Design review: an 82-residue minibinder against a DinB-like domain-containing protein

The binder covers a greasy patch on the target, formed by the end of a helix and the proline-bearing loop that follows it, with lysines around the edge. The target is a DinB-like domain-containing protein from an unclassified member of the Bacteroidota, and the chain used here may be one domain of it. Every structure and every effect on binding described below was computed, not measured at the bench.

Target sequence: MKTIQKSYAAFEAVFNTWQNALTNYKEADLSKRLSEDSWTLGQVYVHLINSTLNFHIKQVNLCLNSSDNKDSKKNFKGILAFNILNGFPPIKIKVPPTETYTPKHPANKQELLDGFERVKLGMNECQTKFNSNQQGKTAHPAFAFLNAVEWFRIVDMHWRHHLRQKSELDAI
Starting binder sequence: SIDKFIDALRKRLEEKGKGDPEKERFIAIFIRALLEAKERGEIDDSDFEGMDEEEIEKLVEEITGDEDELDEFLAAVAKKYL

This is the structural model for those sequences.
Amino acid sequence: MKTIQKSYAAFEAVFNTWQNALTNYKEADLSKRLSEDSWTLGQVYVHLINSTLNFHIKQVNLCLNSSDNKDSKKNFKGILAFNILNGFPPIKIKVPPTETYTPKHPANKQELLDGFERVKLGMNECQTKFNSNQQGKTAHPAFAFLNAVEWFRIVDMHWRHHLRQKSELDAI
Amino acid sequence: SIDKFIDALRKRLEEKGKGDPEKERFIAIFIRALLEAKERGEIDDSDFEGMDEEEIEKLVEEITGDEDELDEFLAAVAKKYL
Repeated sequence: MKTIQKSYAAFEAVFNTWQNALTNYKEADLSKRLSEDSWTLGQVYVHLINSTLNFHIKQVNLCLNSSDNKDSKKNFKGILAFNILNGFPPIKIKVPPTETYTPKHPANKQELLDGFERVKLGMNECQTKFNSNQQGKTAHPAFAFLNAVEWFRIVDMHWRHHLRQKSELDAI
Repeated sequence: SIDKFIDALRKRLEEKGKGDPEKERFIAIFIRALLEAKERGEIDDSDFEGMDEEEIEKLVEEITGDEDELDEFLAAVAKKYL
């Protein structure tokens, strides 16, 4: 209960950072990229929306609705991220290949604003589900087995992780 | 083994921090955090079971291979524990 409330508050802080920046960007800002081989700022925003809704929240729900893998544990990278740093370490922490394919560039700024509303509602609903004693775990490609609380905490970590990329894009 | 991993990681980090007192301090803080996690039972030999010396070195390289990312990581750990 307290862990989820604390994680949700941390997510809200980083969500607000990204959302406030979004309201101030012009449409042209969303097309900025560091190189022809890198994502646009708009694609970074799409990536945050989609990974949250289609990956992290989905895994929270799977863990809450099962007892599968209850005795499985995080690997060492997971211990670094969740127990030592409370954040992504500087090693290759990559989403699954389907999650790391090039995100679609958004049609416009409004698409991202709508997506942020869906993330906000989805995270709020997700946090209300932690009133049951479920022990299910699912595997993360980088961290091995995570429980529902850890899958919920990863959203804040992931959004914070991308802030460096945002800063680099803001400076060009 | 966990001890073999920690020793290999410490050696590589000390090489990278040589001559830089602030980086040496941050490395010491990170190694202490690992040893405390081991003492609490959060990591142990089972996390490294079946890993030979080459696989341990690969993991160490994965953690330490990008100097700028490593510097950010060490600073973040230090900030948390200072």

On the target, the helix supplies F76, K77, I79, L80, N83, I84 and L85. K73 and K74 lie just before it, and the loop from N86 to K92 follows, including F88, P89, P90 and I91. R164 comes from a separate helix. The starting binder was modelled with F5, F30, L34 and A37 from its first two helices against the greasy helix face. Its loop from E42 to F48 lay near K73, F76, I79 and N83. In helix 3, E62 paired with K77; in helix 4, E69 and F73 met the proline loop, E72 paired with R164, and K80 and Y81 reached the backbone of I84. Each variant below was compared with the parent, meaning the best design up to that point.

1. The first variant combined F30Y and E69D. With these swaps, the binder was expected to bind less tightly, so the starting design remained the parent. F30, in helix 2, had rested on the target's L80, and E69, in helix 4, on P90. Neither new side chain could be placed reliably. Tyrosine adds a polar hydroxyl where F30 met a greasy leucine, and aspartate is shorter than glutamate; either may have hurt, but the swaps were not separated.

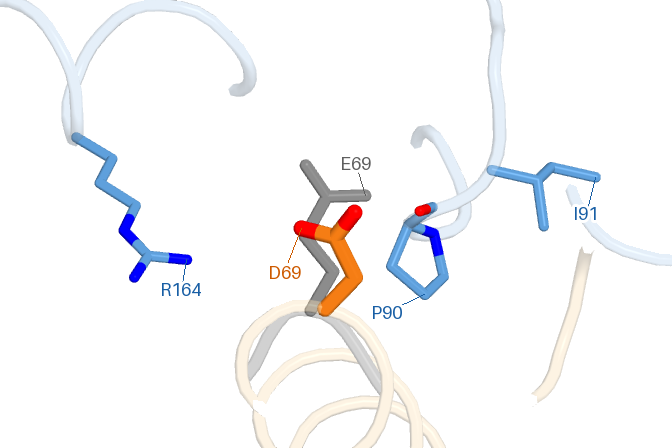
Close-up of E69D laid onto the earlier design's pose, with the old side chain in gray, the new one in orange and target residues P90, I91 and R164 in blue. Throughout, dashed lines are the polar contacts of just the one model drawn; some don't hold up in repeat predictions, and the text doesn't count them.

2. The next variant carried one swap, D47N, in the loop between helices 2 and 3. The thing to know about D47N is that it was predicted to strengthen the interaction with the target greatly, and it became part of the parent. D47 had formed a salt bridge with the target's K73. N47 instead hydrogen-bonded to the backbone of K74 and rested on I79, while binder Y81 gained packing on I84 and I43 lost its contact with F76. A neutral, polar amide probably suits this mixed spot better than a full charge.

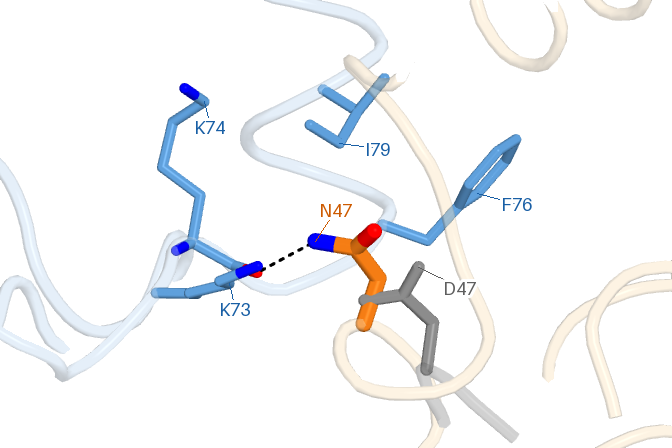
Close-up of D47N, with target residues K73, K74, F76 and I79.

3. E42M was tried next, at the start of the same loop. The binder bearing E42M was predicted to stick to the target far worse than the parent, and the swap was dropped. E42 had made only light contact with the target's I79 and N83, and the model could not settle on a position for M42. Methionine gives up both charge and polarity beside the polar N83, which may be part of the cause, though so light a contact hardly explains so large a loss.

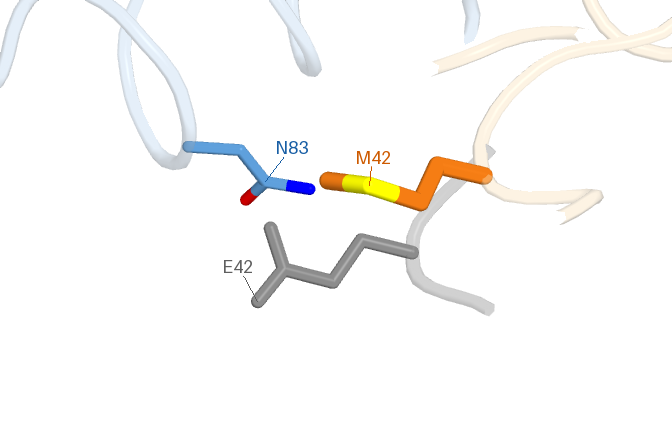
Close-up of E42M, with target residue N83.

4. This variant paired E62V in helix 3 with E69H in helix 4. If both were engineered into this binder, the target was predicted to find it a much looser partner, so the parent stood. E62 had formed salt bridges with the target's K77 and K94, and E69 had lain against P90; the replacements had no dependable placement. Valine cannot pair with lysine, a likely part of the loss, but E69H may have contributed too.

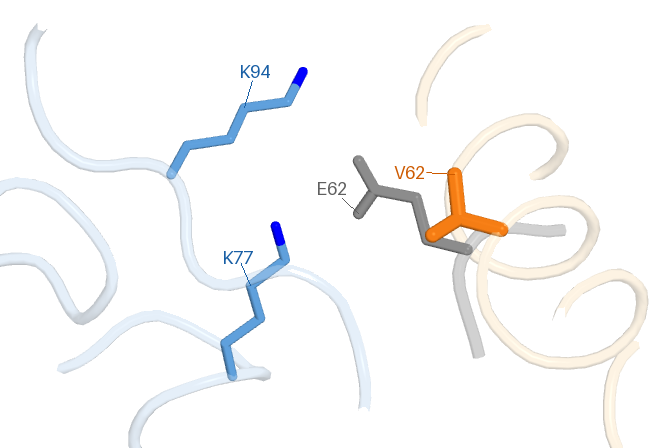
Close-up of E62V laid onto the earlier design's pose, with target residues K77 and K94.

5. D44N returned to the loop between helices 2 and 3. With D44N, the binder was expected to bind less tightly, and the parent was kept. D44 had formed a salt bridge with the target's K73, whereas N44 only grazed it. The likely reason is the lost negative charge opposite a lysine. An acid-to-amide swap thus fared differently here than at position 47, where the asparagine found new contacts.

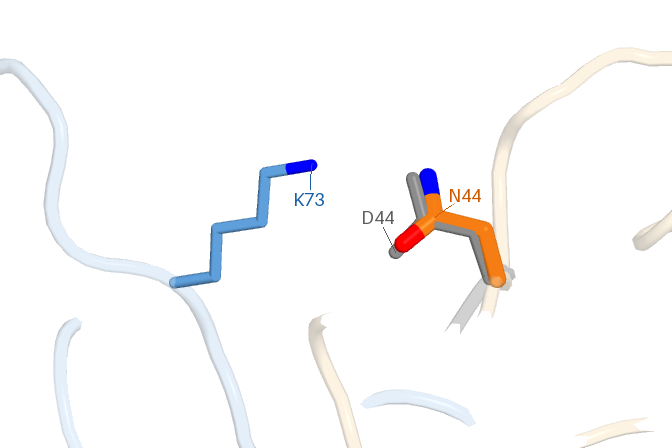
Close-up of D44N, with target residue K73.

6. D7A in helix 1, S46A in the loop and D68P in helix 4 were made together. The thing to know about this trio is that it was predicted to weaken the interaction with the target, and none of it was carried forward. D7 and D68 had no lasting contact with the target, and position 46 touched K73 lightly before and after. The visible losses were elsewhere: E62 let go of K77, and I63 of F76. Those losses fit the result, but which swap caused them is unresolved.

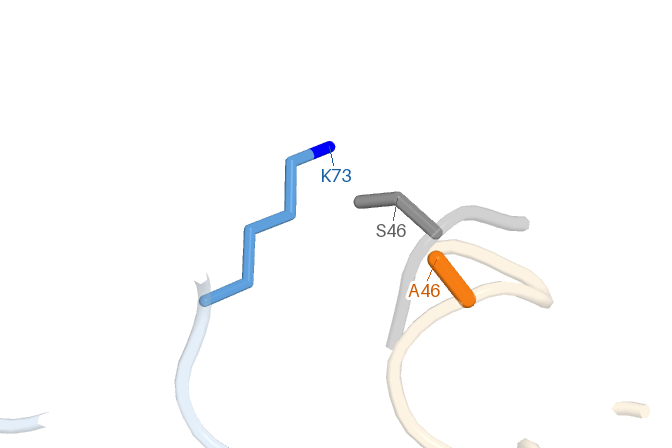
Close-up of S46A, with target residue K73.

7. S46A came up again, now with K80R near the end of helix 4. The binder bearing S46A and K80R was predicted to stick to the target better than the parent, and both swaps were kept. A46 now packed against the target's K73. R80 hydrogen-bonded to the backbone of I84 and stayed against L85, where K80 had packed on both residues. E42 also gained a hydrogen bond to N83. Arginine's larger polar group may have helped, but the swaps were not tested apart.

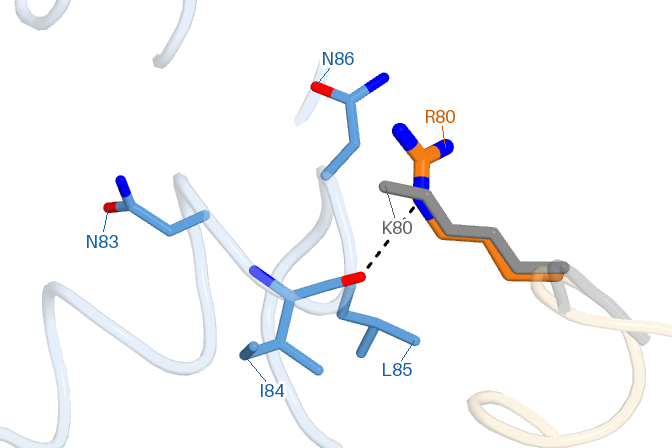
Close-up of K80R, with target residues N83, I84, L85 and N86.

8. Here E62L was joined by R80M. If both were engineered into this binder, the target was predicted to find it a much looser partner, and the parent was unchanged. E62 had been paired with the target's K77, while R80 had bonded to the backbone of I84 and packed on L85. Neither replacement gave a trustworthy position. Both swaps trade a charged side chain for a greasy one, which probably cost those polar contacts; their shares of the loss are unknown.

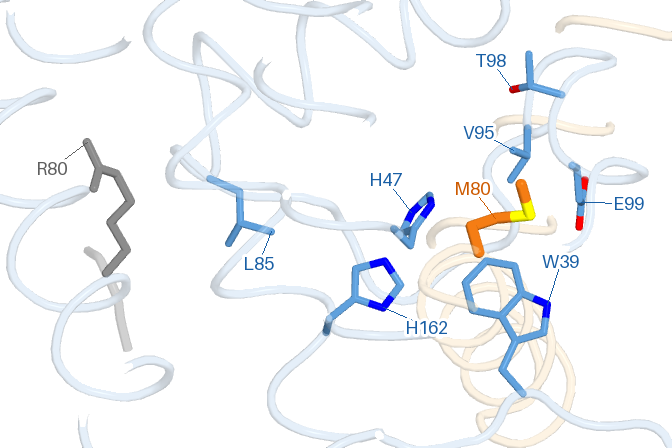
Close-up of R80M laid onto the earlier design's pose, with target residues W39, H47, L85, V95, T98, E99 and H162.

9. L59F in helix 3 was combined with A76D and V77T in helix 4. With these swaps, the binder was expected to bind much less tightly, and all were set aside. L59 had packed on the target's F76, V77 on I84, and A76 had lightly touched L85. The model lost a dependable pose for all the replacements. Aspartate and threonine bring polarity to a greasy area, a plausible cost, but the effect of L59F cannot be told apart from theirs.

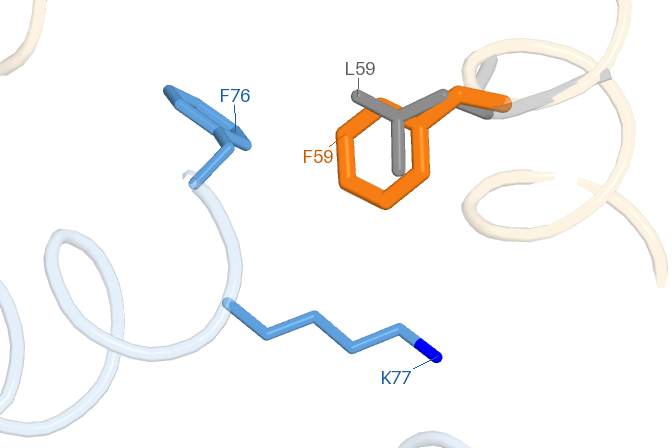
Close-up of L59F laid onto the earlier design's pose, with target residues F76 and K77.

10. F73L changed a large side chain in helix 4. The thing to know about F73L is that it was predicted to strengthen the interaction with the target, and it joined the parent. F73 had packed across the target's L80, L85, P89, P90 and I91; the smaller L73 kept only P90, and D44 lost its salt bridge with K73. The contacts do not explain the gain. They show only that leucine, still greasy, was tolerated here.

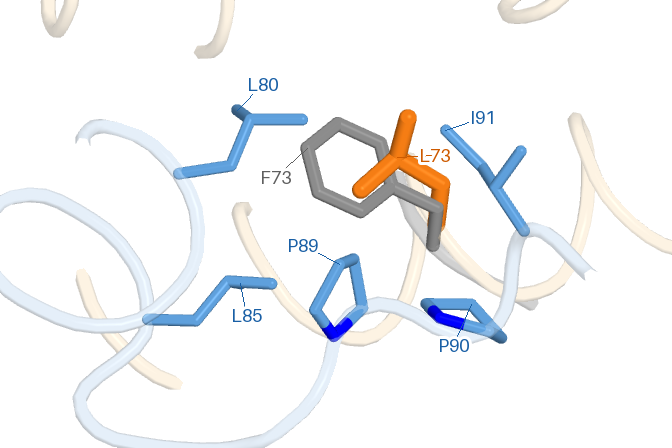
Close-up of F73L, with target residues L80, L85, P89, P90 and I91.

11. R12K was a swap in helix 1. The binder bearing R12K was predicted to stick to the target about as well as the parent, which was left as it was. Neither R12 nor K12 had a lasting contact with the target, and both are positively charged, so little change is unsurprising.

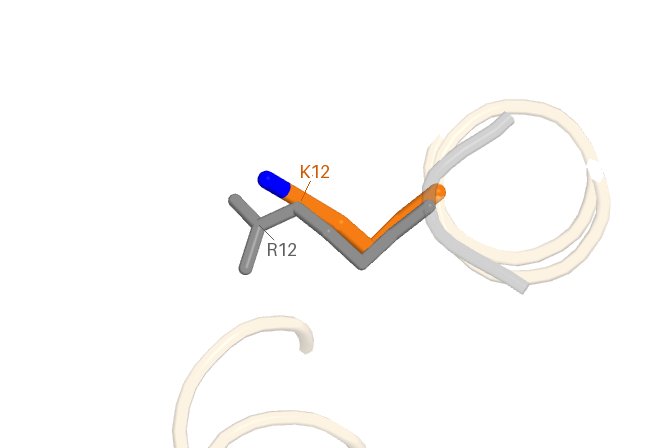
Close-up of R12K, with no target residue close enough to be drawn.

12. A33V in helix 2 was made with E69Q and A76R in helix 4. If all were engineered into this binder, the target was predicted to find it a tighter partner, and all entered the parent. V33 packed on the target's I84, which A33 had only brushed. R76 packed on L85 and hydrogen-bonded to the backbone of F88. Q69 kept P90 but gave up I91 and a hydrogen bond to the backbone of K92. The added contacts at 33 and 76 probably outweighed that loss, though the swaps were not isolated.

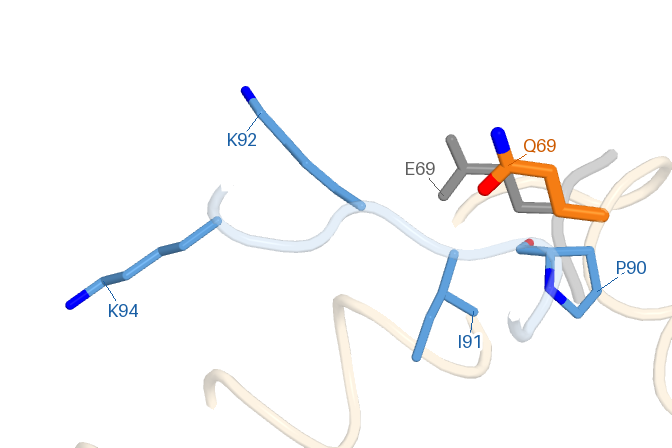
Close-up of E69Q, with target residues P90, I91, K92 and K94.

13. I43L in the loop was paired with Y81F at the end of helix 4. With these swaps, the binder was expected to bind about as tightly, so the parent stayed. L43 kept I43's packing on the target's I79 and added F76. F81 kept its packing on I84 but lost the hydrogen bond to that residue's backbone, since phenylalanine has no hydroxyl.

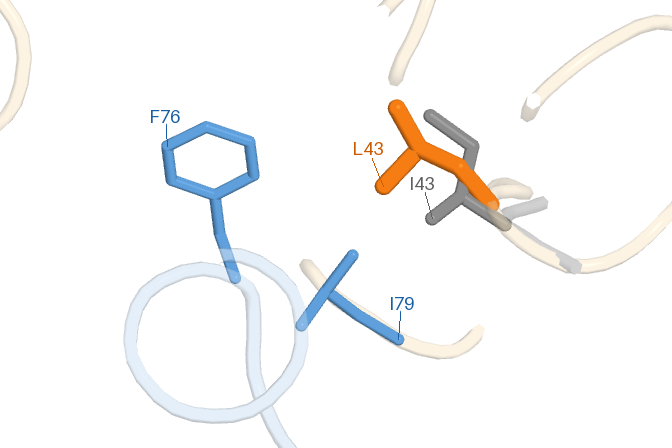
Close-up of I43L, with target residues F76 and I79.

14. V33A undid an earlier swap, and was joined by V77A and R80K. The thing to know about this set is that it was predicted to weaken the interaction with the target severely, and the parent was retained. A33 only skimmed the target's I84, and K80 lost both the hydrogen bond there and the packing on L85. Position 77 touched I84 and L85 lightly throughout. L73 also left L80, and Y81 lost its hydrogen bond, although L34 regained I84. Lost greasy bulk is a likely factor, but no single swap can be blamed.

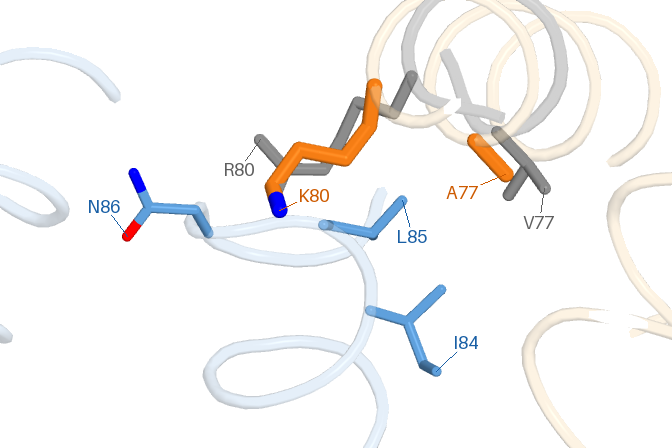
Close-up of R80K and V77A, with target residues I84, L85 and N86.

15. Y81F was then tested alone. The binder bearing Y81F was predicted to stick to the target about as well as the parent, and the swap was not adopted. F81 again lost the hydrogen bond to the backbone of the target's I84 while still packing on that residue. The retained aromatic contact seems to be what matters more here.

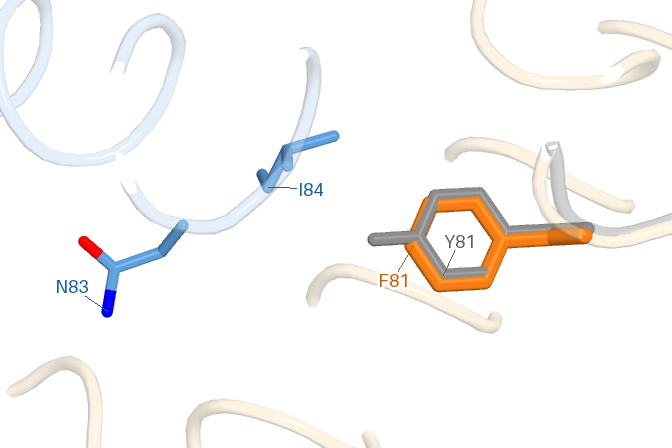
Close-up of Y81F, with target residues N83 and I84.

16. R80K and Y81F were made together. If both were engineered into this binder, the target was predicted to find it a more or less unchanged partner, and the parent stood. Both side chains gave up their hydrogen bonds to the backbone of the target's I84, and K80 also left L85, yet both still packed on I84. That shared packing may be enough to hold this end of the helix.

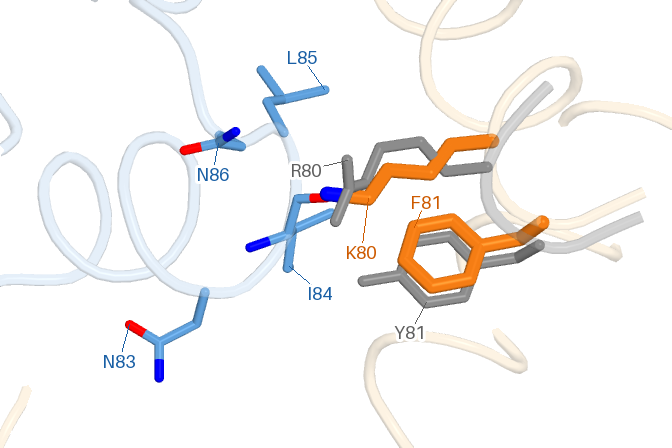
Close-up of R80K and Y81F, with target residues N83, I84, L85 and N86.

The best design overall was therefore the parent set by variant 12, carrying A33V, S46A, D47N, E69Q, F73L, A76R and K80R. It was predicted to bind far more tightly than the starting design.

Final binder sequence: SIDKFIDALRKRLEEKGKGDPEKERFIAIFIRVLLEAKERGEIDDANFEGMDEEEIEKLVEEITGDEDQLDELLARVAKRYL

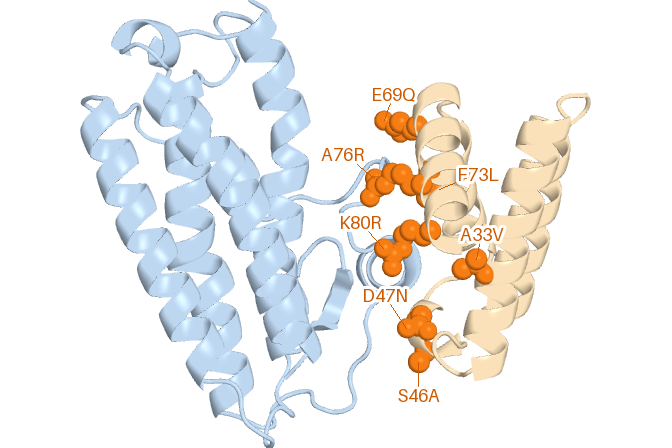
The whole final complex, with the target in pale blue, the binder in pale orange and the side chains that differ from the start as orange spheres.

What this target wants, as far as the predictions favor anything, is a greasy core with well-placed polar contacts around it. In the final model, F5, L34, F48, L59 and I63 gather on the target's F76, F30 meets L80, and L73 reaches L80, L85 and P90. Most of these were never tested alone, so keeping them greasy is the cautious choice. Valine at 33 is favored for its packing on I84, with the caveat that it was always changed in company.

In the loop, asparagine at 47 has the clearest support, while D44 is better left acidic and E42 left alone. E62 faces K77, and both greasy replacements there came with large predicted losses, though never by themselves. E72, paired with R164, was not varied. At 69, glutamine appeared in a favored combination, aspartate and histidine in disfavored ones. At 76, arginine looks promising and aspartate risky, again only in combinations.

At 80, a long, positively charged side chain is the safe choice: lysine did about as well as arginine when paired with Y81F, while methionine appeared in a much weaker variant. At 81, either tyrosine or phenylalanine serves. Above all, the predictions advise against removing charge opposite the target's lysines unless the new side chain finds contacts of its own, as N47 did, and against placing polar groups in the greasy core.